# Editing a nanobody against a CARD domain-containing protein

The target is a CARD domain-containing protein from Percomorphaceae.

Target sequence: MLFSVRSQFVDAVSDPVLNKMLDQLLQQDIINDEEKDSVATKTKADKARTLIDMVRKKGARASSDVIKLIRKLDVHLSEKLHLS

Starting nanobody, numbered sequentially along the chain: DVQLVESGGGLVNPGGSLRLSCAASGRNFRKHTLGWFRQAPGKEREFVVAIDSSGRTKDAVSLEGRFTISRDNAKNTVYLQINSLRPEDTAVYYCASEMFPLGDISGREEQYDYWGQGTLVTVSS

In silico complex, binder last:
């Protein structure tokens, strides 16, 4: 799922949404502090690529959780990516 | 996935009390907002009460405080205490979880990410 929308996600996501995603993923222990810090210093495009790839590597459950998070944080992004 | 299983429903007399349980599986239950909704026959599902990770609660004003939510994070369980039961409380009661609570507790069902199958409470008339 996330791999198929990777390019569109990177192009369409905003930096504020990425930062909120990182905060929520940390709060729910989907990522740890080291992982968040390694992503937070990157440019927007690199941040988006690193985040989506890191979530994909954590497995299908993490990917499903992130899809729910995108729907909640940015409904227009979710619709653009056809996430449902 | 988070799975939610309600229990404790049944037939009760008016004026009685009932305690429903919702056992959660999955990680980080203690960080979710947990809520109870209900659906009476022929009606839309409605918000009853919810509790966030800090223990703050929000309840539907129309229910007059007869419904109390609590959580036991050690057992991954949320409870609904229903007092002074009335025939209009007859409904299927659903437990729901908001995995990513982004603000104040919401009574809107679209904000809840995971749902149980429900448990039936029948109050004799």
């Amino acid at each position: 799922m996330l791999f198929s929308v990777r390019s569109q996600f990177v192009d369409a996501v905003s930096d504020p949404v990425l930062n909120k995603m990182l905060d929520q993923l940390l709060q729910q222990d989907i990522i740890n502090d080291e992982e968040k810090d390694s992503v937070a210093t990157k440019t927007k495009a690199d941040k988006a690529r690193t985040l989506i790839d890191m979530v994909r590597k954590k497995g299908a459950r993490a990917s499903s959780d992130v899809i729910k998070l995108i729907r909640k944080l940015d409904v227009h992004l979710s619709e653009k990516l056809h996430l449902s | 996935d988070v799975q939610l299983v309600e229990s404790g429903g049944g037939l009760v007399n008016p004026g009685g009390s009932l305690r429903l349980s919702c056992a959660a599986s999955g990680r980080n239950f203690r960080k979710h907002t947990l809520g109870w909704f209900r659906q009476a026959p022929g009606k839309e599902r409605e918000f009853v009460v919810a509790i966030d990770s800090s223990g703050r609660t929000k309840d539907a004003v129309s229910l007059e405080g007869r419904f109390t939510i609590s959580r036991d994070n050690a057992k991954n369980t949320v409870y609904l205490q229903i007092n002074s039961l009335r025939p209009e409380d007859t409904a299927v009661y659903y437990c729901a979880s908001e995995m990513f609570p982004l603000g104040d507790i919401s009574g809107r069902e679209e904000q809840y990410d995971y749902w149980g199958q429900g448990t039936l409470v029948t109050v004799s008339s």

All structures and changes in binding here are predictions, not measurements.

## Phe100 to Ile, Leu102 to Lys

How would you describe the impact of Phe100 to Ile with Leu102 to Lys on binding?

Result: Strongly negative, by prediction. In the parent (the best design so far), CDR3's Phe100 nestles among the target's Gln24, Gln28, Ile30, Asp65 and Leu69, while Leu102 rests against target Gln24, Lys72 and Leu73. The mutant cannot be placed reliably. Ile may fill the ring's space poorly, and Lys may repel Lys72.

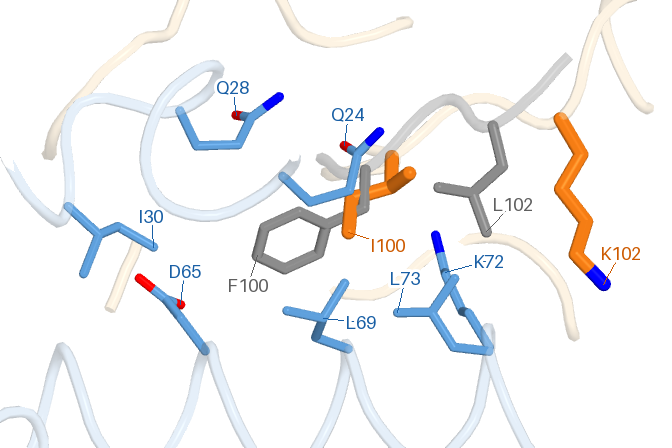
Phe100 to Ile and Leu102 to Lys near target Gln24, Leu69 and Lys72, with old side chains gray, new ones orange and target residues blue. The close-ups each come from a single predicted structure, whose polar contacts are dashed; the text goes by what most predictions agree on, which may be fewer bonds.

## Lys31 to Ser, Phe100 to Asn, Pro101 to Leu, Tyr114 to Arg

Are these edits tolerated together without loss of predicted affinity?

Result: No, predicted affinity falls sharply. The parent's Lys31, in CDR1, forms a salt bridge with target Asp29, and its Tyr114, in CDR3, hydrogen-bonds to target Asp65. Both side chains are replaced along with the Phe100 ring and its neighbour. No clear binding position emerges, and no single edit can be blamed.

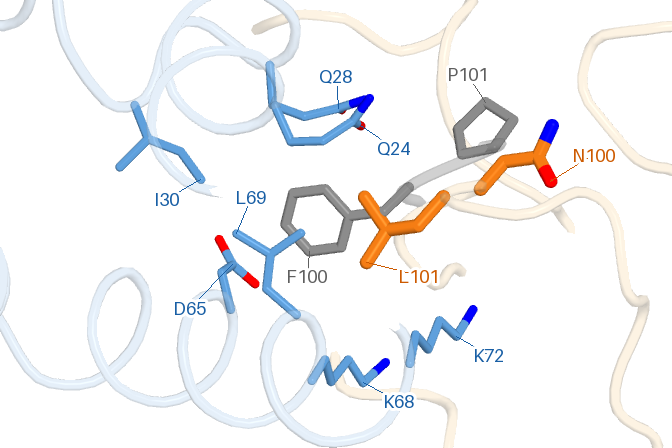
Phe100 to Asn and Pro101 to Leu, with target Gln24, Ile30 and Leu69.

## Asn28 to Leu, Lys31 to Leu, Leu102 to Trp, Asp113 to Trp

Would you expect these edits to destabilise the complex?

Result: Yes, it is predicted to be much less stable. The binder's Asn28 and Lys31 hydrogen-bond to the target backbone at Gln28 and Gln27, and its Asp113 pairs with target Lys72. Hydrophobic replacements cannot supply those side-chain bonds, which may be why the mutant's placement is uncertain.

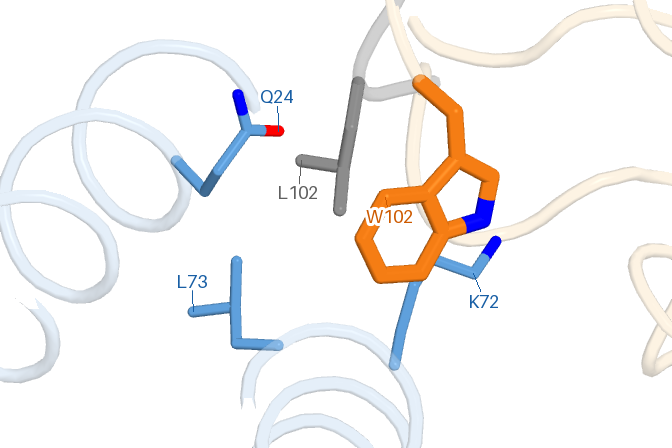
Leu102 to Trp, laid onto the parent's pose, with target Gln24, Lys72 and Leu73.

## Phe100 to Met

Is the Phe100 to Met mutant predicted to bind weaker than the parent, or stronger?

Result: Weaker, by prediction. This edit alone leaves the binding position unresolved. Met is hydrophobic but flexible, so the patch around target Ile30 and Leu69 probably prefers a flat, rigid ring.

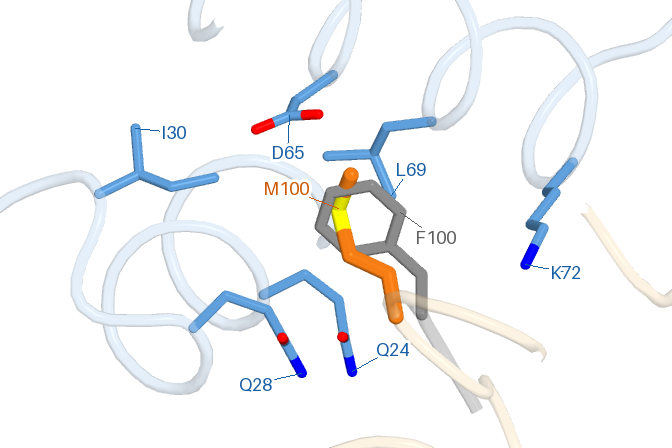
Phe100 to Met, with target Gln28, Ile30 and Leu69.

## Arg27 to Ser, Glu98 to Lys, Asp113 to Glu, Tyr114 to Trp

Can you tell me whether these edits damage the interface?

Result: Yes, predicted binding suffers badly. In the parent, Arg27 and Tyr114 engage target Asp65, while Glu98 and Asp113 form salt bridges with target Lys72. The mutant has no dependable modelled position. Reversing the charge beside Lys72 is a plausible cause, though untested alone.

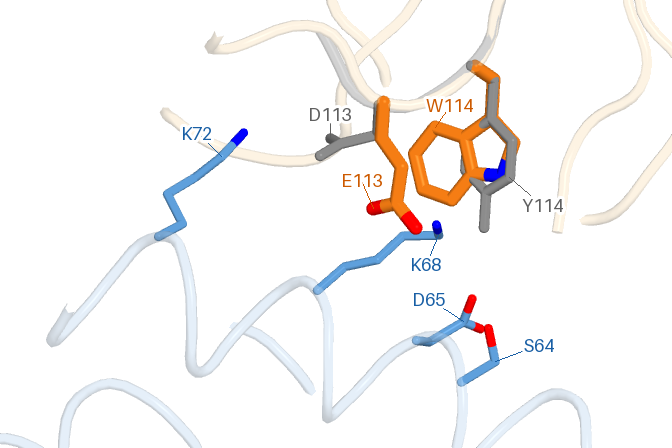
Asp113 to Glu and Tyr114 to Trp, laid onto the parent's pose, with target Asp65, Lys68 and Lys72.

## Glu98 to Gln, Phe100 to Gly, Leu102 to Met, Tyr114 to Phe

Is the binder improved by these edits?

Result: It appears not; predicted binding is far worse. The binder gives up the Phe100 ring, a charge facing target Lys72 and the hydroxyl that reaches target Asp65. Any of these losses could explain why it settles nowhere convincingly.

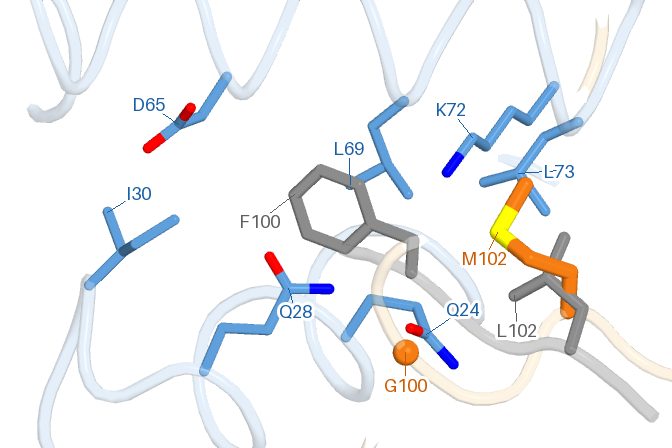
Phe100 to Gly and Leu102 to Met, with target Gln24, Leu69 and Leu73.

## Leu102 to Gln, Arg108 to Ser

How would you describe the impact of Leu102 to Gln with Arg108 to Ser on binding?

Result: Positive, by prediction. Where Leu102 leaned on target Gln24, Lys72 and Leu73, Gln hydrogen-bonds to Gln24, suggesting that a neutral polar group suits this spot. Binder position 108 makes no lasting target contact either way, but may contribute indirectly. This mutant becomes the parent.

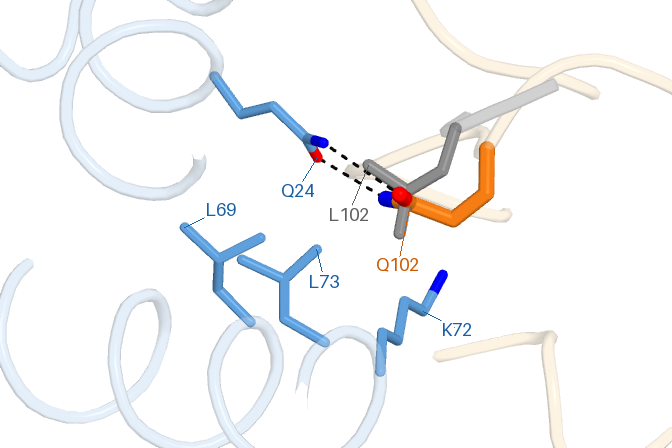
Leu102 to Gln, with target Gln24, Lys72 and Leu73.

## Lys31 to Thr, His32 to Arg, Glu98 to Asp, Met99 to Ile

Are these edits tolerated together without loss of predicted affinity?

Result: Yes, and predicted affinity even improves. Thr31 trades Lys31's bonds with target Gln27 and Asp29 for a hydrogen bond to target Gln28. The longer Arg32 also bonds to Gln28, which His only grazed. Asp98 keeps the salt bridge to target Lys72, and Ile99 keeps Met's backbone bond to Gln28 and contact with target Asp65. Better engagement of Gln28 may explain the gain. All four edits carry forward.

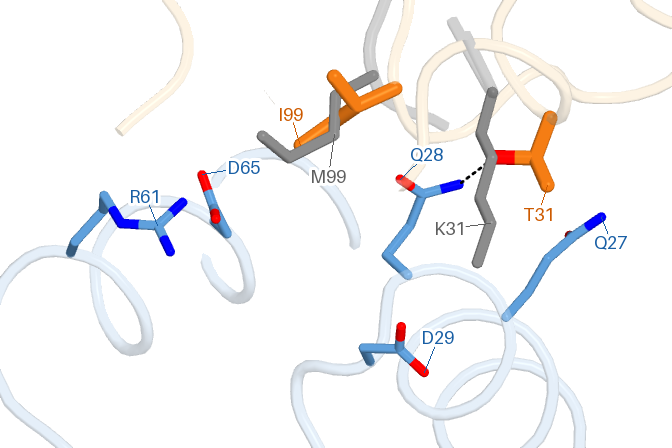
Met99 to Ile and Lys31 to Thr, with target Gln28, Asp29 and Asp65.

## Tyr114 to Ile

Would you expect Tyr114 to Ile to destabilise the complex?

Result: Yes, the modelled complex is likely destabilised. In this parent, Tyr114 hydrogen-bonds to target Asp65 and Lys68. Ile, shorter and without a hydroxyl, holds neither, and the binder's Ile99 also loses touch with Asp65. The parent stays.

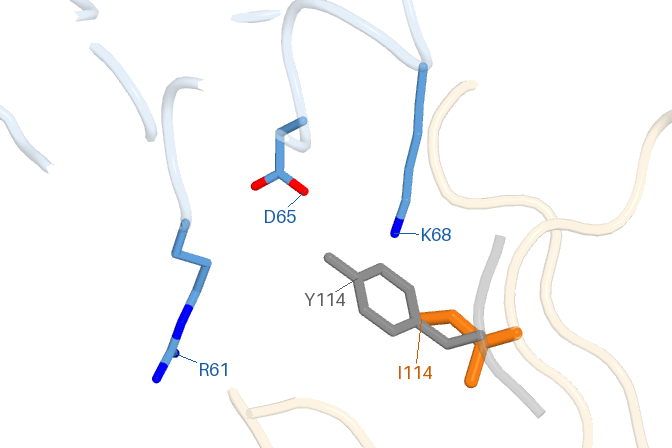
Tyr114 to Ile, with target Arg61, Asp65 and Lys68.

## Pro101 to Thr

Is the Pro101 to Thr mutant predicted to bind weaker than the parent, or stronger?

Result: Much weaker, by prediction. Pro101 has no stable target contact, and Thr merely brushes target Gln24. Yet the binder's Ile99, Phe100 and Gln102 lose their respective contacts with target Asp65, Leu25 and Gln24. Proline's constrained backbone probably holds CDR3 in shape.

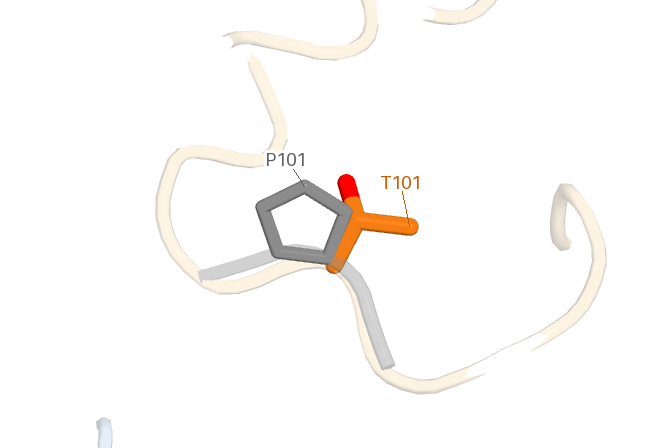
Pro101 to Thr, with no target residue close enough to draw.

## Arg32 to His, Asp98 to Glu, Ile99 to Met, Gln111 to Tyr

Can you tell me whether these edits damage the interface?

Result: Yes, binding is expected to suffer. His32 loses Arg's hydrogen bond to target Gln28, while binder positions 98, 99 and 111 keep their main contacts. Elsewhere, the binder's Tyr114 loses its bond to target Asp65, and its Arg27 nears the like-charged target Arg61. These changes may outweigh a new backbone bond from binder Gly26 to Arg61.

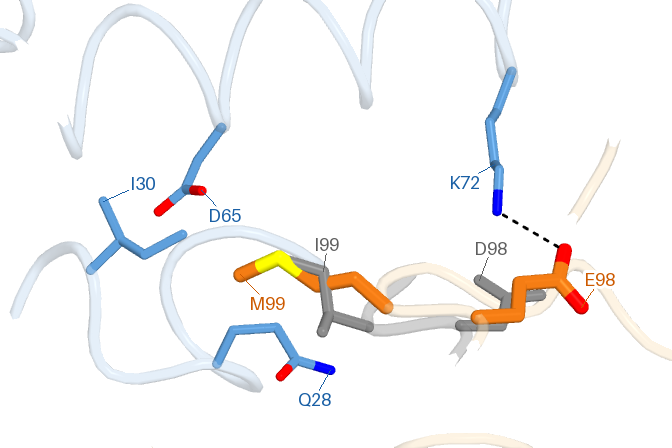
Ile99 to Met and Asp98 to Glu, with target Gln28, Asp65 and Lys72.

## Asn28 to Ala

Is the binder improved by Asn28 to Ala?

Result: It appears so; predicted binding is stronger. In this parent, the CDR1 residue Asn28 sits against target Gln28 without hydrogen-bonding, and Ala does the same. The contacts do not explain the gain, though shedding an unpaired amide could help. This mutant becomes the parent.

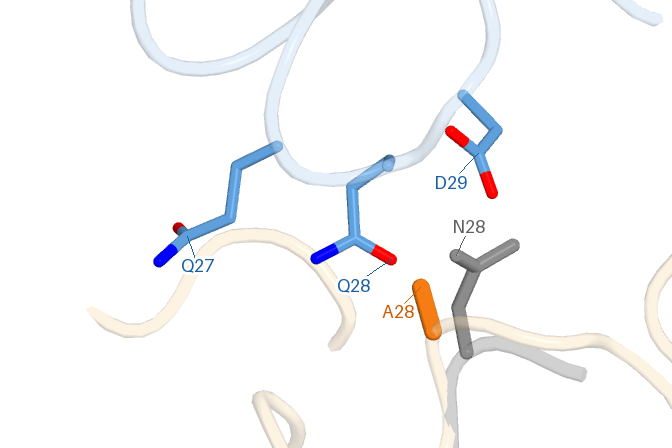
Asn28 to Ala, with target Gln27, Gln28 and Asp29.

## Thr31 to Ala, Phe100 to Trp, Gln111 to Glu, Tyr114 to Gly

How would you describe the impact of these edits on binding?

Result: Strongly negative, by prediction. Trp100 spreads further, reaching target Lys68 and Lys72, and Glu111 gains a salt bridge to Lys72. But binder positions 31 and 32 lose their hydrogen bonds to target Gln28, Gly114 leaves target Asp65, and binder Asp113 loses its bonds to both lysines. The added contacts apparently cannot replace that polar network.

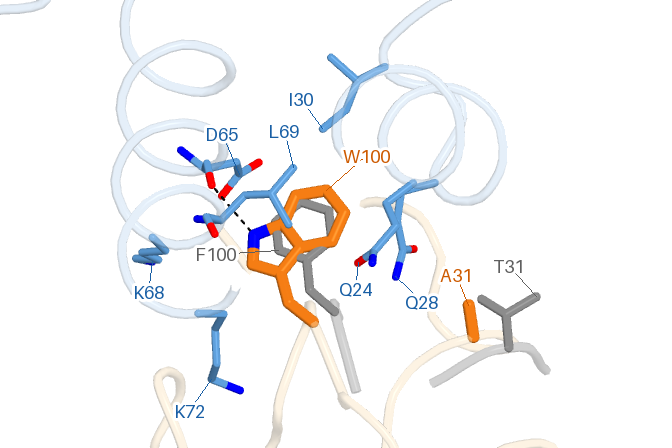
Phe100 to Trp and Thr31 to Ala, with target Gln28, Leu69 and Lys72.

## Arg32 to Gln, Phe100 to Gln, Gln102 to Leu, Asp113 to Glu

Are these edits tolerated together without loss of predicted affinity?

Result: No, much of the predicted affinity is lost. The edits alter the binder's links to target Gln24, Gln28 and Lys72, and no trustworthy placement remains. Polar Gln100 probably suits target Leu25, Ile30 and Leu69 poorly, but it may not be the only cause.

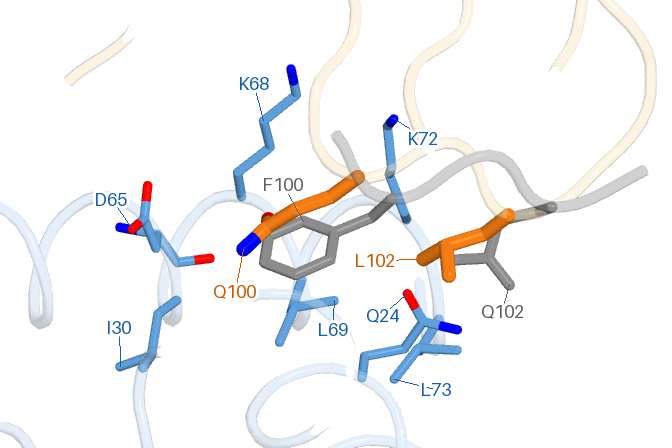
Phe100 to Gln and Gln102 to Leu, with target Gln24, Ile30 and Leu69.

## Asp98 to Glu, Gln102 to Leu

Would you expect Asp98 to Glu with Gln102 to Leu to destabilise the complex?

Result: Yes, and severely, by prediction. Glu98 keeps the salt bridge to target Lys72, while Leu102 swaps the hydrogen bond to target Gln24 for nonpolar contact extending to target Leu73. That fits the earlier gain with Gln102, although neither edit is isolated and the contacts hardly explain so large a drop.

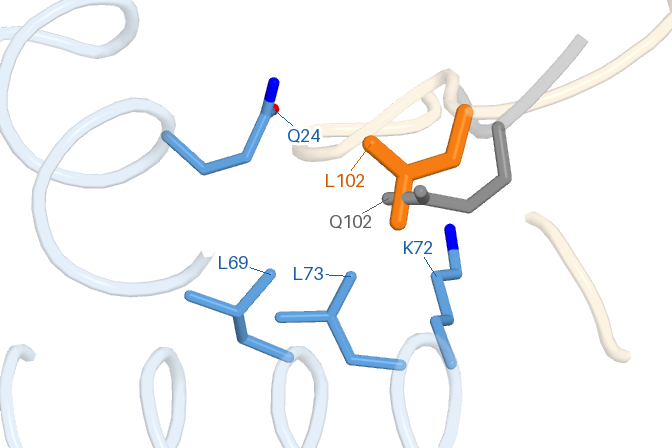
Gln102 to Leu, with target Gln24, Lys72 and Leu73.

## Arg32 to Lys, Asp113 to Glu

Is the mutant with Arg32 to Lys and Asp113 to Glu predicted to bind weaker than the parent, or stronger?

Result: Much weaker, by prediction. Lys32 fails to keep Arg's hydrogen bond to target Gln28. Glu113 forms a salt bridge with target Lys68, giving up Asp's bridge to target Lys72 and its backbone bond to Lys68. Both edits preserve charge, so side-chain length and shape seem to matter.

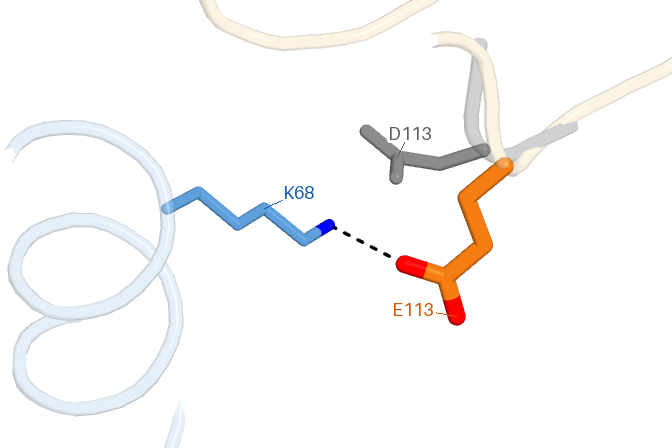
Asp113 to Glu beside target Lys68, with the old binder laid onto the new pose.

## Phe100 to Leu

Can you tell me whether Phe100 to Leu damages the interface?

Result: Yes, predicted binding suffers greatly. With Leu replacing the ring that lies against target Leu25, Ile30 and Leu69, the binder cannot be positioned with any certainty. As with Met, being hydrophobic appears insufficient.

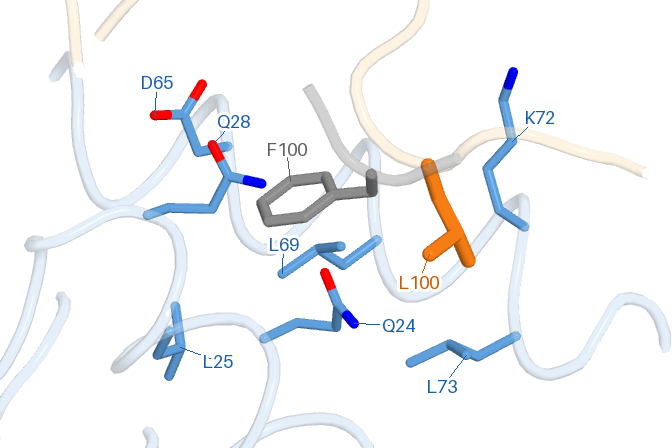
Phe100 to Leu, with target Leu25, Gln28 and Leu69.

## The resulting design

The best design is the mutant that introduced Asn28 to Ala. It also carries Lys31 to Thr, His32 to Arg, Glu98 to Asp, Met99 to Ile, Leu102 to Gln and Arg108 to Ser. It is predicted to bind far better than the start, through a confidently modelled interface.

Final sequence: DVQLVESGGGLVNPGGSLRLSCAASGRAFRTRTLGWFRQAPGKEREFVVAIDSSGRTKDAVSLEGRFTISRDNAKNTVYLQINSLRPEDTAVYYCASDIFPQGDISGSEEQYDYWGQGTLVTVSS

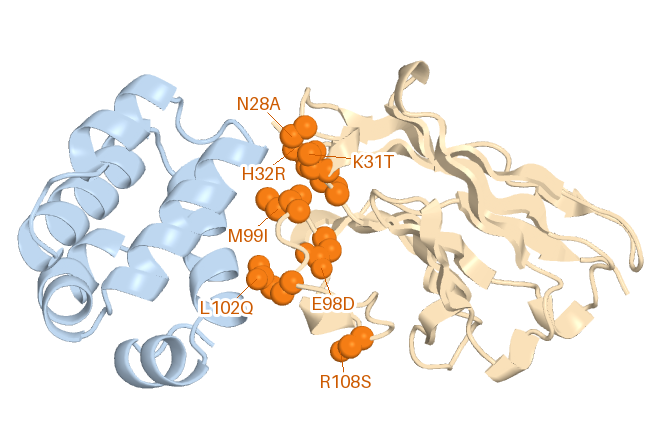
The whole final complex, with the target pale blue, the binder pale orange and side chains that differ from the start as orange spheres.

## What does this target want from a binder?

The predictions favor Phe at binder position 100, against target Leu25, Ile30 and Leu69, with Pro101 apparently shaping the loop. Met and Leu each fare worse there, and no combination replacing Phe100 improves on its parent.

Around that ring they favor well-placed polar groups: Thr31 and Arg32 for target Gln28, Gln102 for target Gln24, and Tyr114 for target Asp65. The short acids Asp98 and Asp113 pair with target Lys72, and small Ala does better than Asn at binder position 28. The evidence is firmest for binder positions 28, 100, 101 and 114, each edited alone.

The predictions argue against removing the Phe100 ring, Pro101 or Tyr114, against trading hydrogen bonds for nonpolar bulk, and against assuming that side chains of the same charge are interchangeable.